Mutating a minibinder against a Pseudomonas amino acid adenylation protein

The target was an amino acid adenylation protein from Pseudomonas, possibly a single domain of it.

Target sequence: MTTSLKPRRRRKPTKLQQGILYAAADLARFIVQVEDVAALLRRQGLADADCSDLEEMDKEQLRVLRDDFGLRLRGLD

Starting binder: HITPRQRDAIAAVVGYLRRAVEAAKENAAELVENGISEEEGAARVAAARATVESVLSDISGLLDHLPELKEEFNRLANEFLSQ

In silico complex, binder last:
Amino acid sequence: MTTSLKPRRRRKPTKLQQGILYAAADLARFIVQVEDVAALLRRQGLADADCSDLEEMDKEQLRVLRDDFGLRLRGLD
Amino acid sequence: HITPRQRDAIAAVVGYLRRAVEAAKENAAELVENGISEEEGAARVAAARATVESVLSDISGLLDHLPELKEEFNRLANEFLSQ
């Protein structure tokens, strides 16, 4: 049996990037300009981040960004 | 005016970013202990701080329509950056 590492473009966020994702979720939830939050995530290179380790409340908000603004965020389901 | 919910939200946002920089510092220190140069460790910390400063600047720009909230956000961000 061989174990394959996947050196693919999809990567787990660093703790820095995870902090940015949590900040983005709170901004979108409470500050209301979700399209601007999507643009921020694109500028920071996080439009395709793997969100599987985030809390469910933050995932809910990030699903709105994915569904309505076409980000390729993963791990939200 | 700003609501307590808005104030709590911007405080949480700044808090997440502060902790992210702290984590980057800890990670860089571990990497230096494991063989990268101190110069590379310092460069990693500087890059993390620059990224957070860029994110803070972006967020401040999103708050132009809420000037009291923007002012409070900038105060919290500047307190963090002045450490």
């Amino acid at each position: 049996m061989t174990t394959s590492l996947k050196p693919r473009r999809r990567r787990k966020p660093t703790k820095l990037q995870q902090g940015i994702l949590y900040a983005a979720a709170d901004l979108a939830r409470f500050i209301v300009q979700v399209e601007d939050v999507a643009a921020l995530l694109r500028r920071q290179g996080l439009a395709d981040a793997d969100c599987s380790d985030l809390e469910e409340m933050d995932k809910e908000q990030l699903r709105v960004l994915r569904d309505d603004f076409g980000l390729r965020l993963r791990g939200l389901d | 005016h700003i609501t307590p919910r808005q104030r709590d939200a911007i405080a949480a946002v700044v808090g997440y970013l502060r902790r992210a920089v702290e984590a980057a510092k800890e990670n860089a220190a571990e990497l230096v202990e494991n063989g990268i140069s101190e110069e590379e460790g310092a460069a990693r910390v500087a890059a993390a701080r620059a990224t957070v400063e860029s994110v803070l600047s972006d967020i401040s720009g999103l708050l132009d329509h809420l000037p009291e909230l923007k002012e409070e956000f900038n105060r919290l961000a500047n307190e963090f950056l002045s450490q």

Every structure and outcome here reflects a computed prediction of the interface, not a laboratory measurement.

Round 1. Under V13Y/H65T, the interface was predicted to become weaker than in the starting design, which remained the parent. V13, on the binder's first helix, had rested against target A23 and L27, while H65 lay in a loop without a lasting target contact. The variant could not be placed on the target with confidence. Tyrosine may have been too large for the space valine filled, but the two mutations were not tested separately.

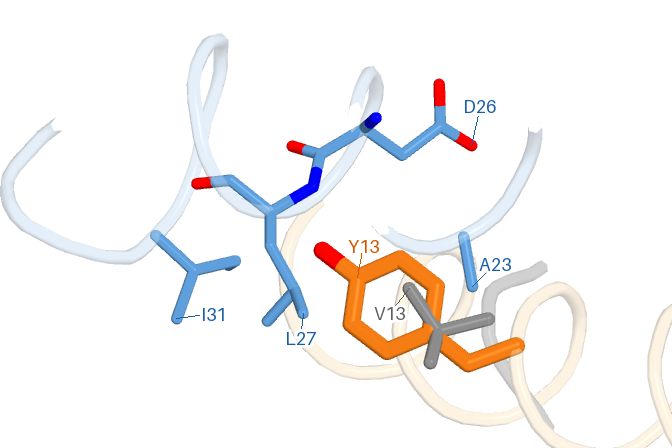
V13Y beside target A23, D26, L27 and I31, with the old side chain in gray, the new one in orange and target residues in blue. The close-ups each come from a single predicted structure, whose polar contacts are dashed; only those that persist from model to model count as bonds in the text.

Round 2. The modelled grip of the A12R variant tightened, and it became the parent. Alanine at this first-helix position had only grazed target D26, whereas arginine formed a salt bridge with it. Arginine carries a positive charge at the end of a long, flexible side chain, so it can pair with a carboxylate that a methyl group leaves unused. That pairing probably explained the gain.

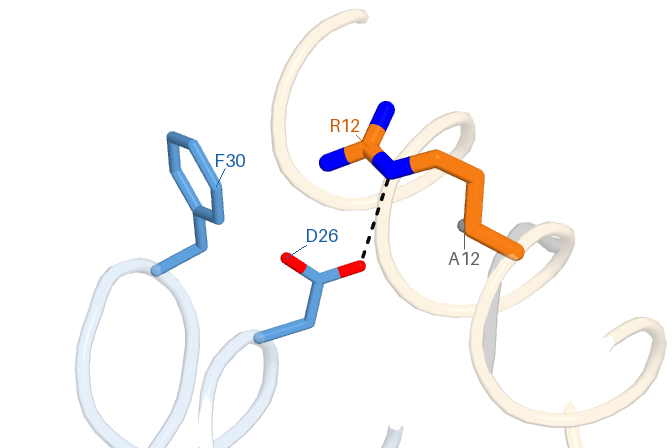
A12R with target D26 and F30.

Round 3. The binder carrying A20G/D58Q outperformed the parent in predicted binding, and both mutations were carried forward. On the first helix, A20 had packed against target L16; glycine only brushed target K15 and L16. On the second helix, Q58 kept aspartate's contact with target L40 and hydrogen bond to target Q44, but replaced the salt bridge to target R43 with simple packing. Binder L69 took over from I10 against target I31, and binder L17 left target A23. These contacts did not readily explain the gain, though removing a side chain at position 20 may have let the helix settle better.

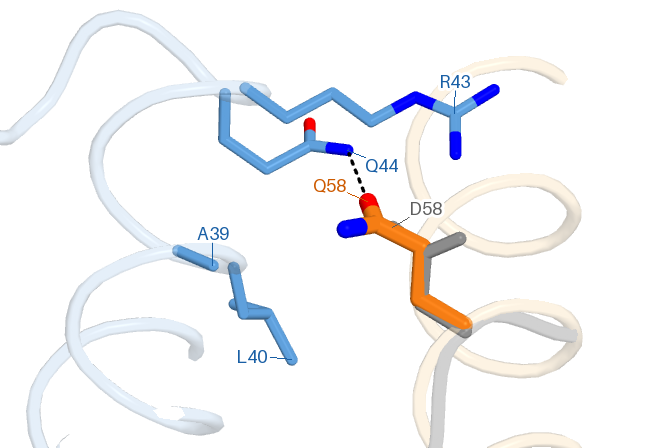
D58Q among target A39, L40, R43 and Q44.

Round 4. For L17M/V52A, computed binding was higher, making this the new parent. L17, on the first helix, had touched target I20, while the longer, unbranched methionine spread across target L16, G19 and I20. Position 52, on the second helix, skimmed target L16 before and after. Farther away, binder Q6 gained a hydrogen bond to the backbone of target F30 and packed against F30 and I31, although binder A9, V13 and S54 lost their respective contacts with target I31, L27 and Q44. Methionine's flexibility may have suited this nonpolar surface, but neither mutation could be credited alone.

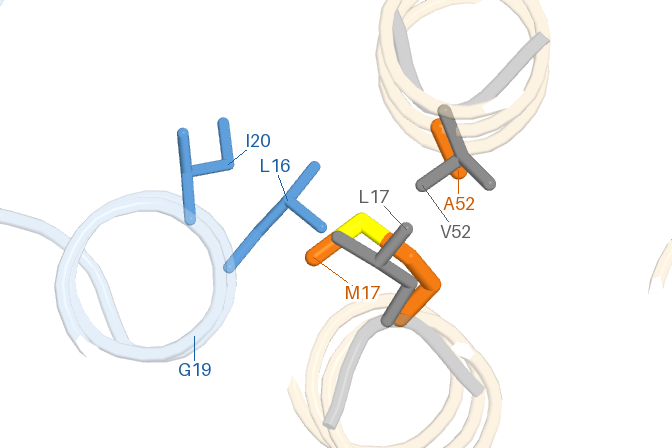
L17M and V52A near target L16, G19 and I20.

Round 5. With G20Y, the predicted interface became far weaker, and the parent was kept. Tyrosine packed against target L16, which glycine had hardly reached. However, binder M17 lost target I20, and binder Q6, near the other end of the first helix, lost both its hydrogen bond and its packing with target F30. The ring plausibly acted as a wedge, making a local contact at the expense of the fit along the helix.

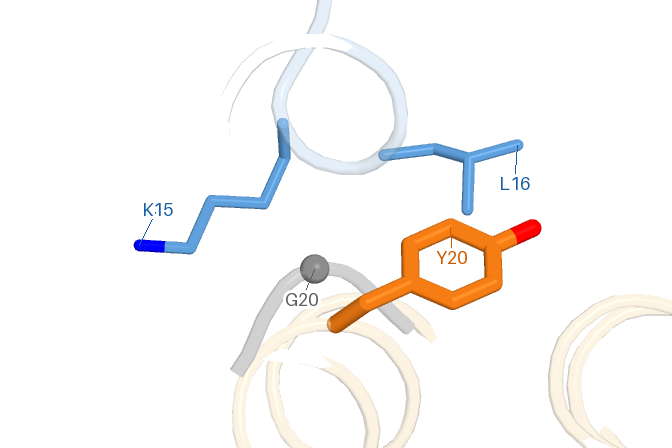
G20Y next to target K15 and L16.

Round 6. The expected grip of the R5L/I10Y variant loosened greatly, so neither first-helix mutation was retained. R5 had lain against the aromatic target residue F30, and the shorter leucine found no consistent partner. Tyrosine at position 10 packed against target L27 and I31, where isoleucine had only grazed I31. Binder S54 regained its hydrogen bond to target Q44, but binder Q6 lost its hold on target F30. Disruption around F30 was a likely cost, whether it came from removing arginine, adding tyrosine or both.

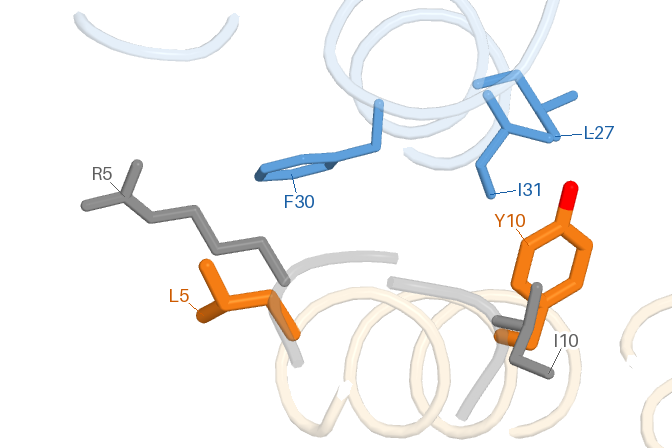
R5L and I10Y with target L27, F30 and I31.

Round 7. Carrying R5F/M17Y, the binder fell far short of the parent in predicted binding and was set aside. In the parent, R5 met target F30 and M17 covered target L16, G19 and I20. No reliable arrangement emerged for the variant, so its contacts were unknown. A rigid ring may have fitted poorly where leucine and methionine had been accommodated, though the change at position 5 could also have been responsible.

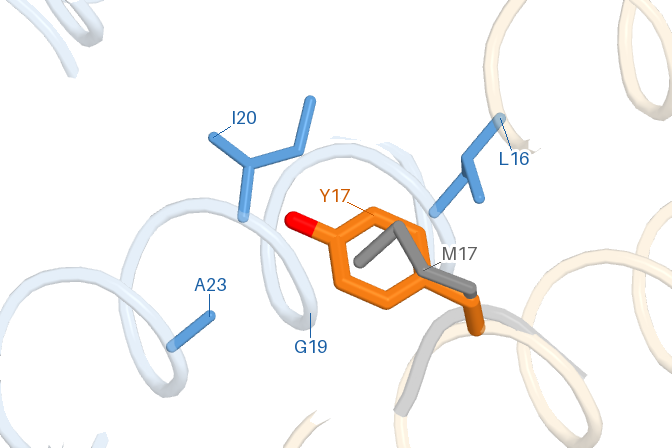
M17Y facing target L16, G19, I20 and A23.

Round 8. For G20M, modelled binding was much lower, and the parent stood. Like tyrosine in round 5, methionine packed against target L16 while binder Q6 lost its hydrogen bond and packing with target F30. This time binder M17 also lost target L16. Since a flexible chain and a rigid ring both fared badly, the difficulty at position 20 was probably size itself.

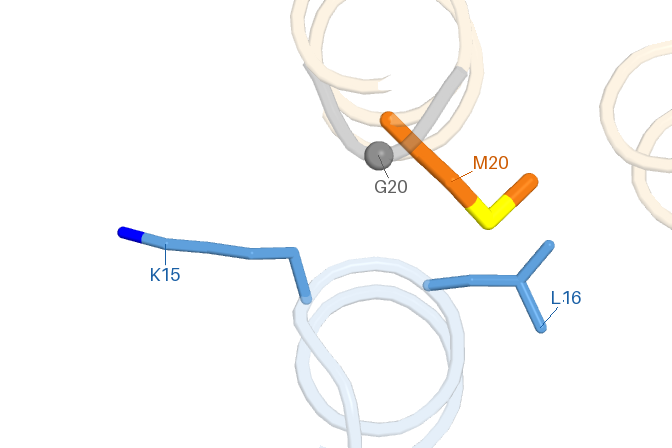
G20M next to target K15 and L16.

Round 9. Under V13I/R18E, the computed interface became neither stronger nor weaker, leaving the parent unchanged. Isoleucine extended valine's contact with target A23 to D26 and L27, while position 18, also on the first helix, had no stable target contact with either charge. Binder A9 gained packing against target D26, but binder Y16 lost a hydrogen bond to it. The gains and losses may have cancelled.

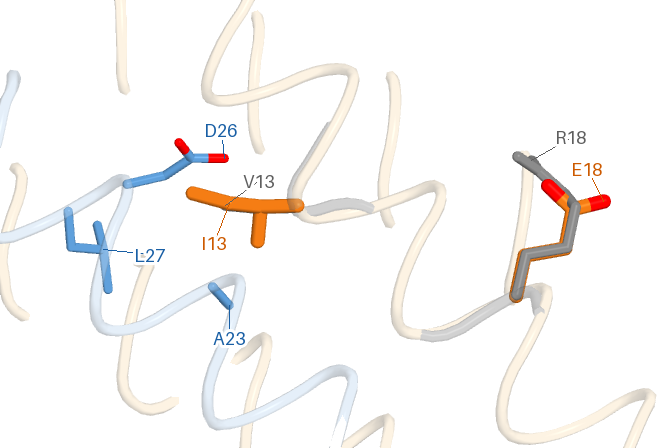
V13I and R18E with target A23, D26 and L27.

Round 10. The predicted grip of the R12V/L63Y variant loosened sharply, and it was dropped. Valine, short and uncharged, could not maintain the salt bridge from position 12 to target D26. On the second helix, Y63 packed against target I31, which leucine had only skimmed. Binder Q6 lost I31 and its hydrogen bond to target F30, and binder Y16 lost its bond to target D26, although binder S54 gained one to target Q44. Given round 2, the missing salt bridge probably mattered, and crowding by tyrosine may have added to the damage.

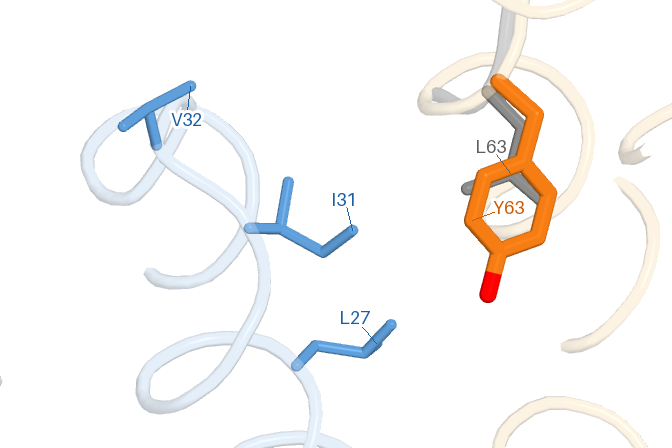
L63Y near target L27, I31 and V32.

Round 11. The binder with L63S underperformed the parent in predicted binding, so leucine stayed. L63 had made only glancing contact with target I31 and V32, and serine made none that persisted. Binder Q6 also lost its packing against target I31. Leucine may have sheltered this nonpolar patch or supported the binder's own helices, jobs that a small polar side chain does poorly.

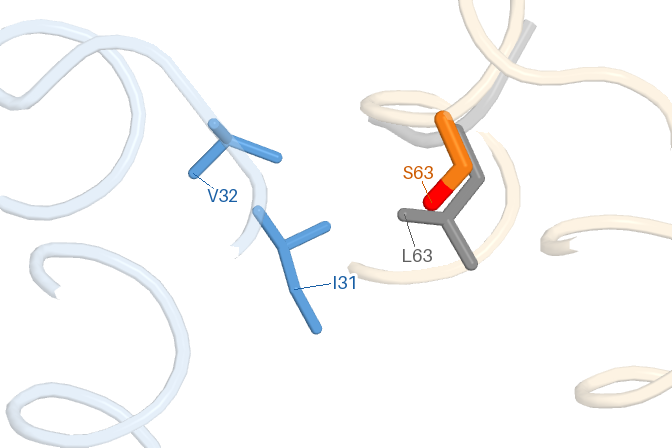
L63S beside target I31 and V32.

Round 12. For Q58D/L69H, predicted binding was higher, and the variant became the parent. Restoring aspartate at position 58 kept the packing against target L40, recovered the salt bridge with target R43 and added a hydrogen bond to target Q44. On the third helix, H69 only brushed target I31, where leucine had packed, and binder I10 resumed that contact. Binder V13 regained target L27, and binder S54 its hydrogen bond to target Q44. The charge pair was a plausible contributor, which would suggest that round 3 had owed its gain to glycine, but neither round isolated a mutation.

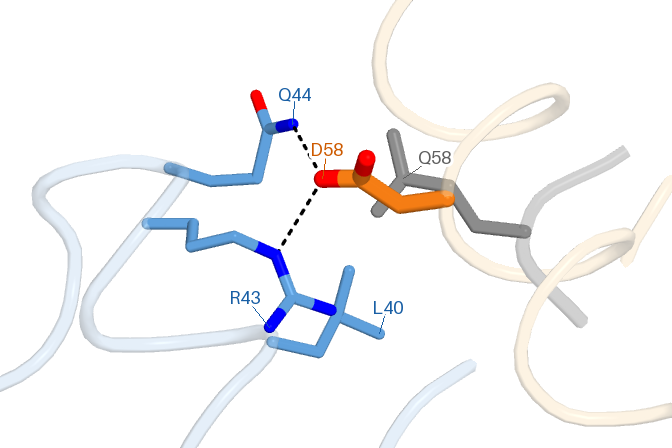
Q58D among target L40, R43 and Q44.

Round 13. With E40R, the modelled interface was about as strong as before, and the mutation was not adopted. Neither glutamate nor arginine at this second-helix position held a contact with the target. Even a full charge reversal apparently mattered little where the side chain had no partner across the interface.

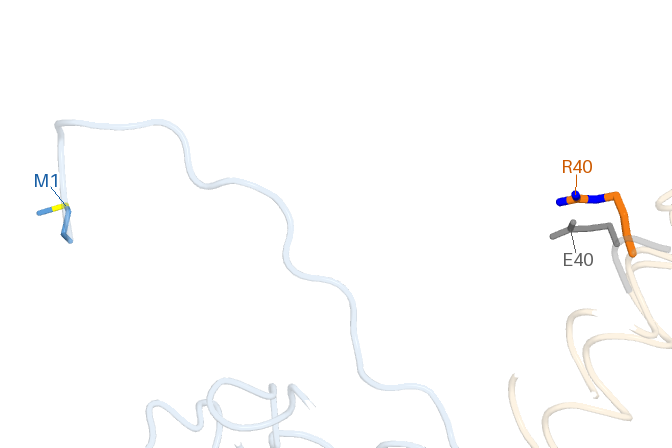
E40R shown with target M1.

Round 14. The computed grip of the I10V/I36V variant neither tightened nor loosened, so the parent remained. Valine, one carbon smaller than isoleucine, left position 10 just grazing target I31, while binder H69 now packed against that residue and perhaps compensated. Binder position 36 lay in a loop and had no regular contact with the target in either form.

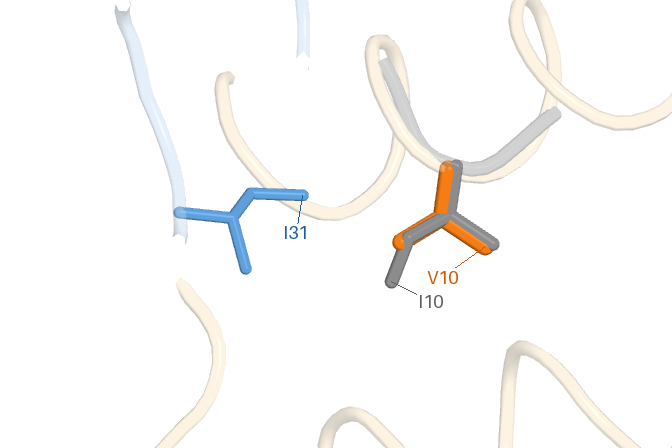
I10V beside target I31.

Round 15. The binder carrying Y16F matched the parent in predicted binding and did not replace it. Both rings lay against target G19, Y22 and A23 from the first helix, although binder M17 lost target L16 in the variant. Small glycine and alanine residues leave room on a helix surface for an aromatic ring. In this parent, that packing appeared to matter more than the tyrosine hydroxyl.

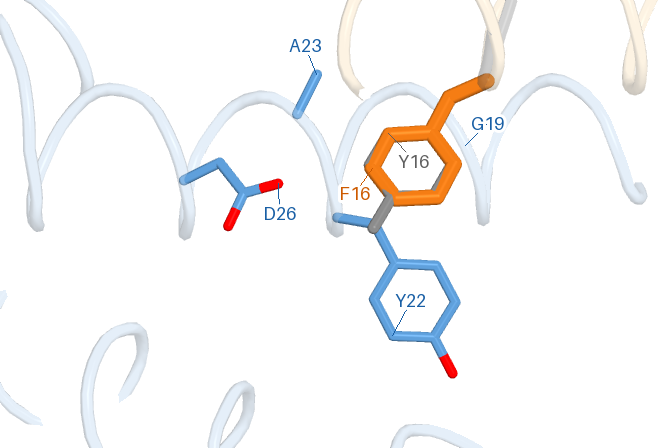
Y16F with target G19, Y22, A23 and D26.

Round 16. For V13I/M17L, expected binding held steady, and the parent was retained. I13 added target D26 to valine's contacts with target A23 and L27, whereas L17 kept only target I20 from the patch methionine had covered. Binder Q6 lost its packing against target F30 and I31. Either the larger residue at 13 offset these losses, or methionine had little advantage over leucine at 17.

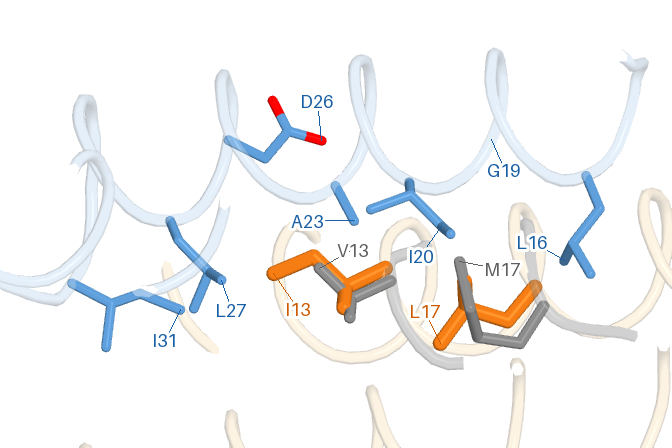
V13I and M17L along target L16, G19, I20, A23, D26 and L27.

Round 17. Under A52M/V55N, the interface was predicted to become far weaker, and both second-helix mutations were discarded. M52, despite its length, skimmed target L16 just as alanine had. V55 had packed against target I20 and Q44; asparagine still met I20 and formed a hydrogen bond to Q44. Meanwhile binder S54 lost its own bond to Q44, and binder M17 and L62 lost target L16 and V32 respectively, though binder L66 and H69 gained target I31. Placing a polar amide against isoleucine may have cost more than the new hydrogen bond repaid, but M52 could have shared the blame.

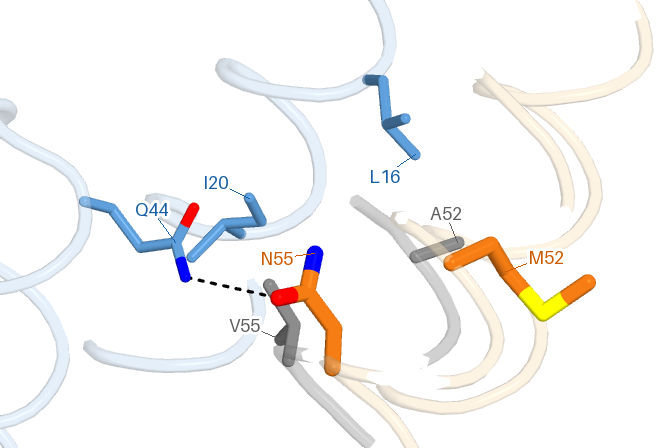
A52M and V55N with target L16, I20 and Q44.

The best design overall was the parent from round 12, which carried A12R/L17M/A20G/V52A/L69H relative to the start, with position 58 back at aspartate. It was predicted to bind far better than the starting design, and its interface was modelled with confidence.

Final binder: HITPRQRDAIARVVGYMRRGVEAAKENAAELVENGISEEEGAARVAAARATAESVLSDISGLLDHLPEHKEEFNRLANEFLSQ

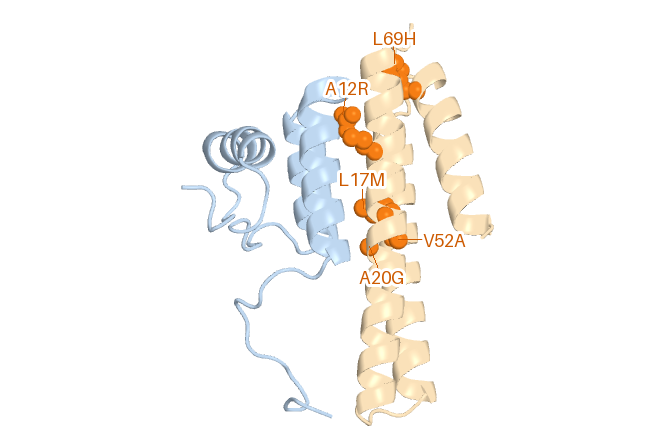
The final complex, with the target in pale blue, the binder in pale orange and side chains that differ from the start as orange spheres.

Against this target, the predictions favored a nonpolar strip along the binder's first two helices, supported by matched charges. The strip consisted of I10 against target I31, V13 against target A23 and L27, M17 against target L16, G19 and I20, V55 against target I20, I59 against target L27, and L62 against target V32 and D36. Medium-sized aliphatic side chains suited it, and conservative exchanges at 10, 13 and 17 were tolerated in the combinations tried. At binder position 16, either tyrosine or phenylalanine covered target G19, Y22 and A23.

Among polar contacts, the predictions most clearly favored arginine at 12 opposite target D26. The best model also paired binder D58 with target R43, bonded binder S54 and D58 to target Q44, and held target F30 with binder R5, Q6 and A9. Binder position 20 appeared to need a very small residue, and leucine fared better than serine at 63.

The clearest thing to avoid was bulk at binder position 20. Tyrosine at 10, 13, 17 or 63, asparagine at 55, and replacement of R5 or R12 also accompanied weaker predicted binding, though only in paired mutations. Several of these variants gained a local contact while losing the hydrogen bond from binder Q6 to target F30, so the predictions seemed to favor side chains that preserved the fit along the whole helix.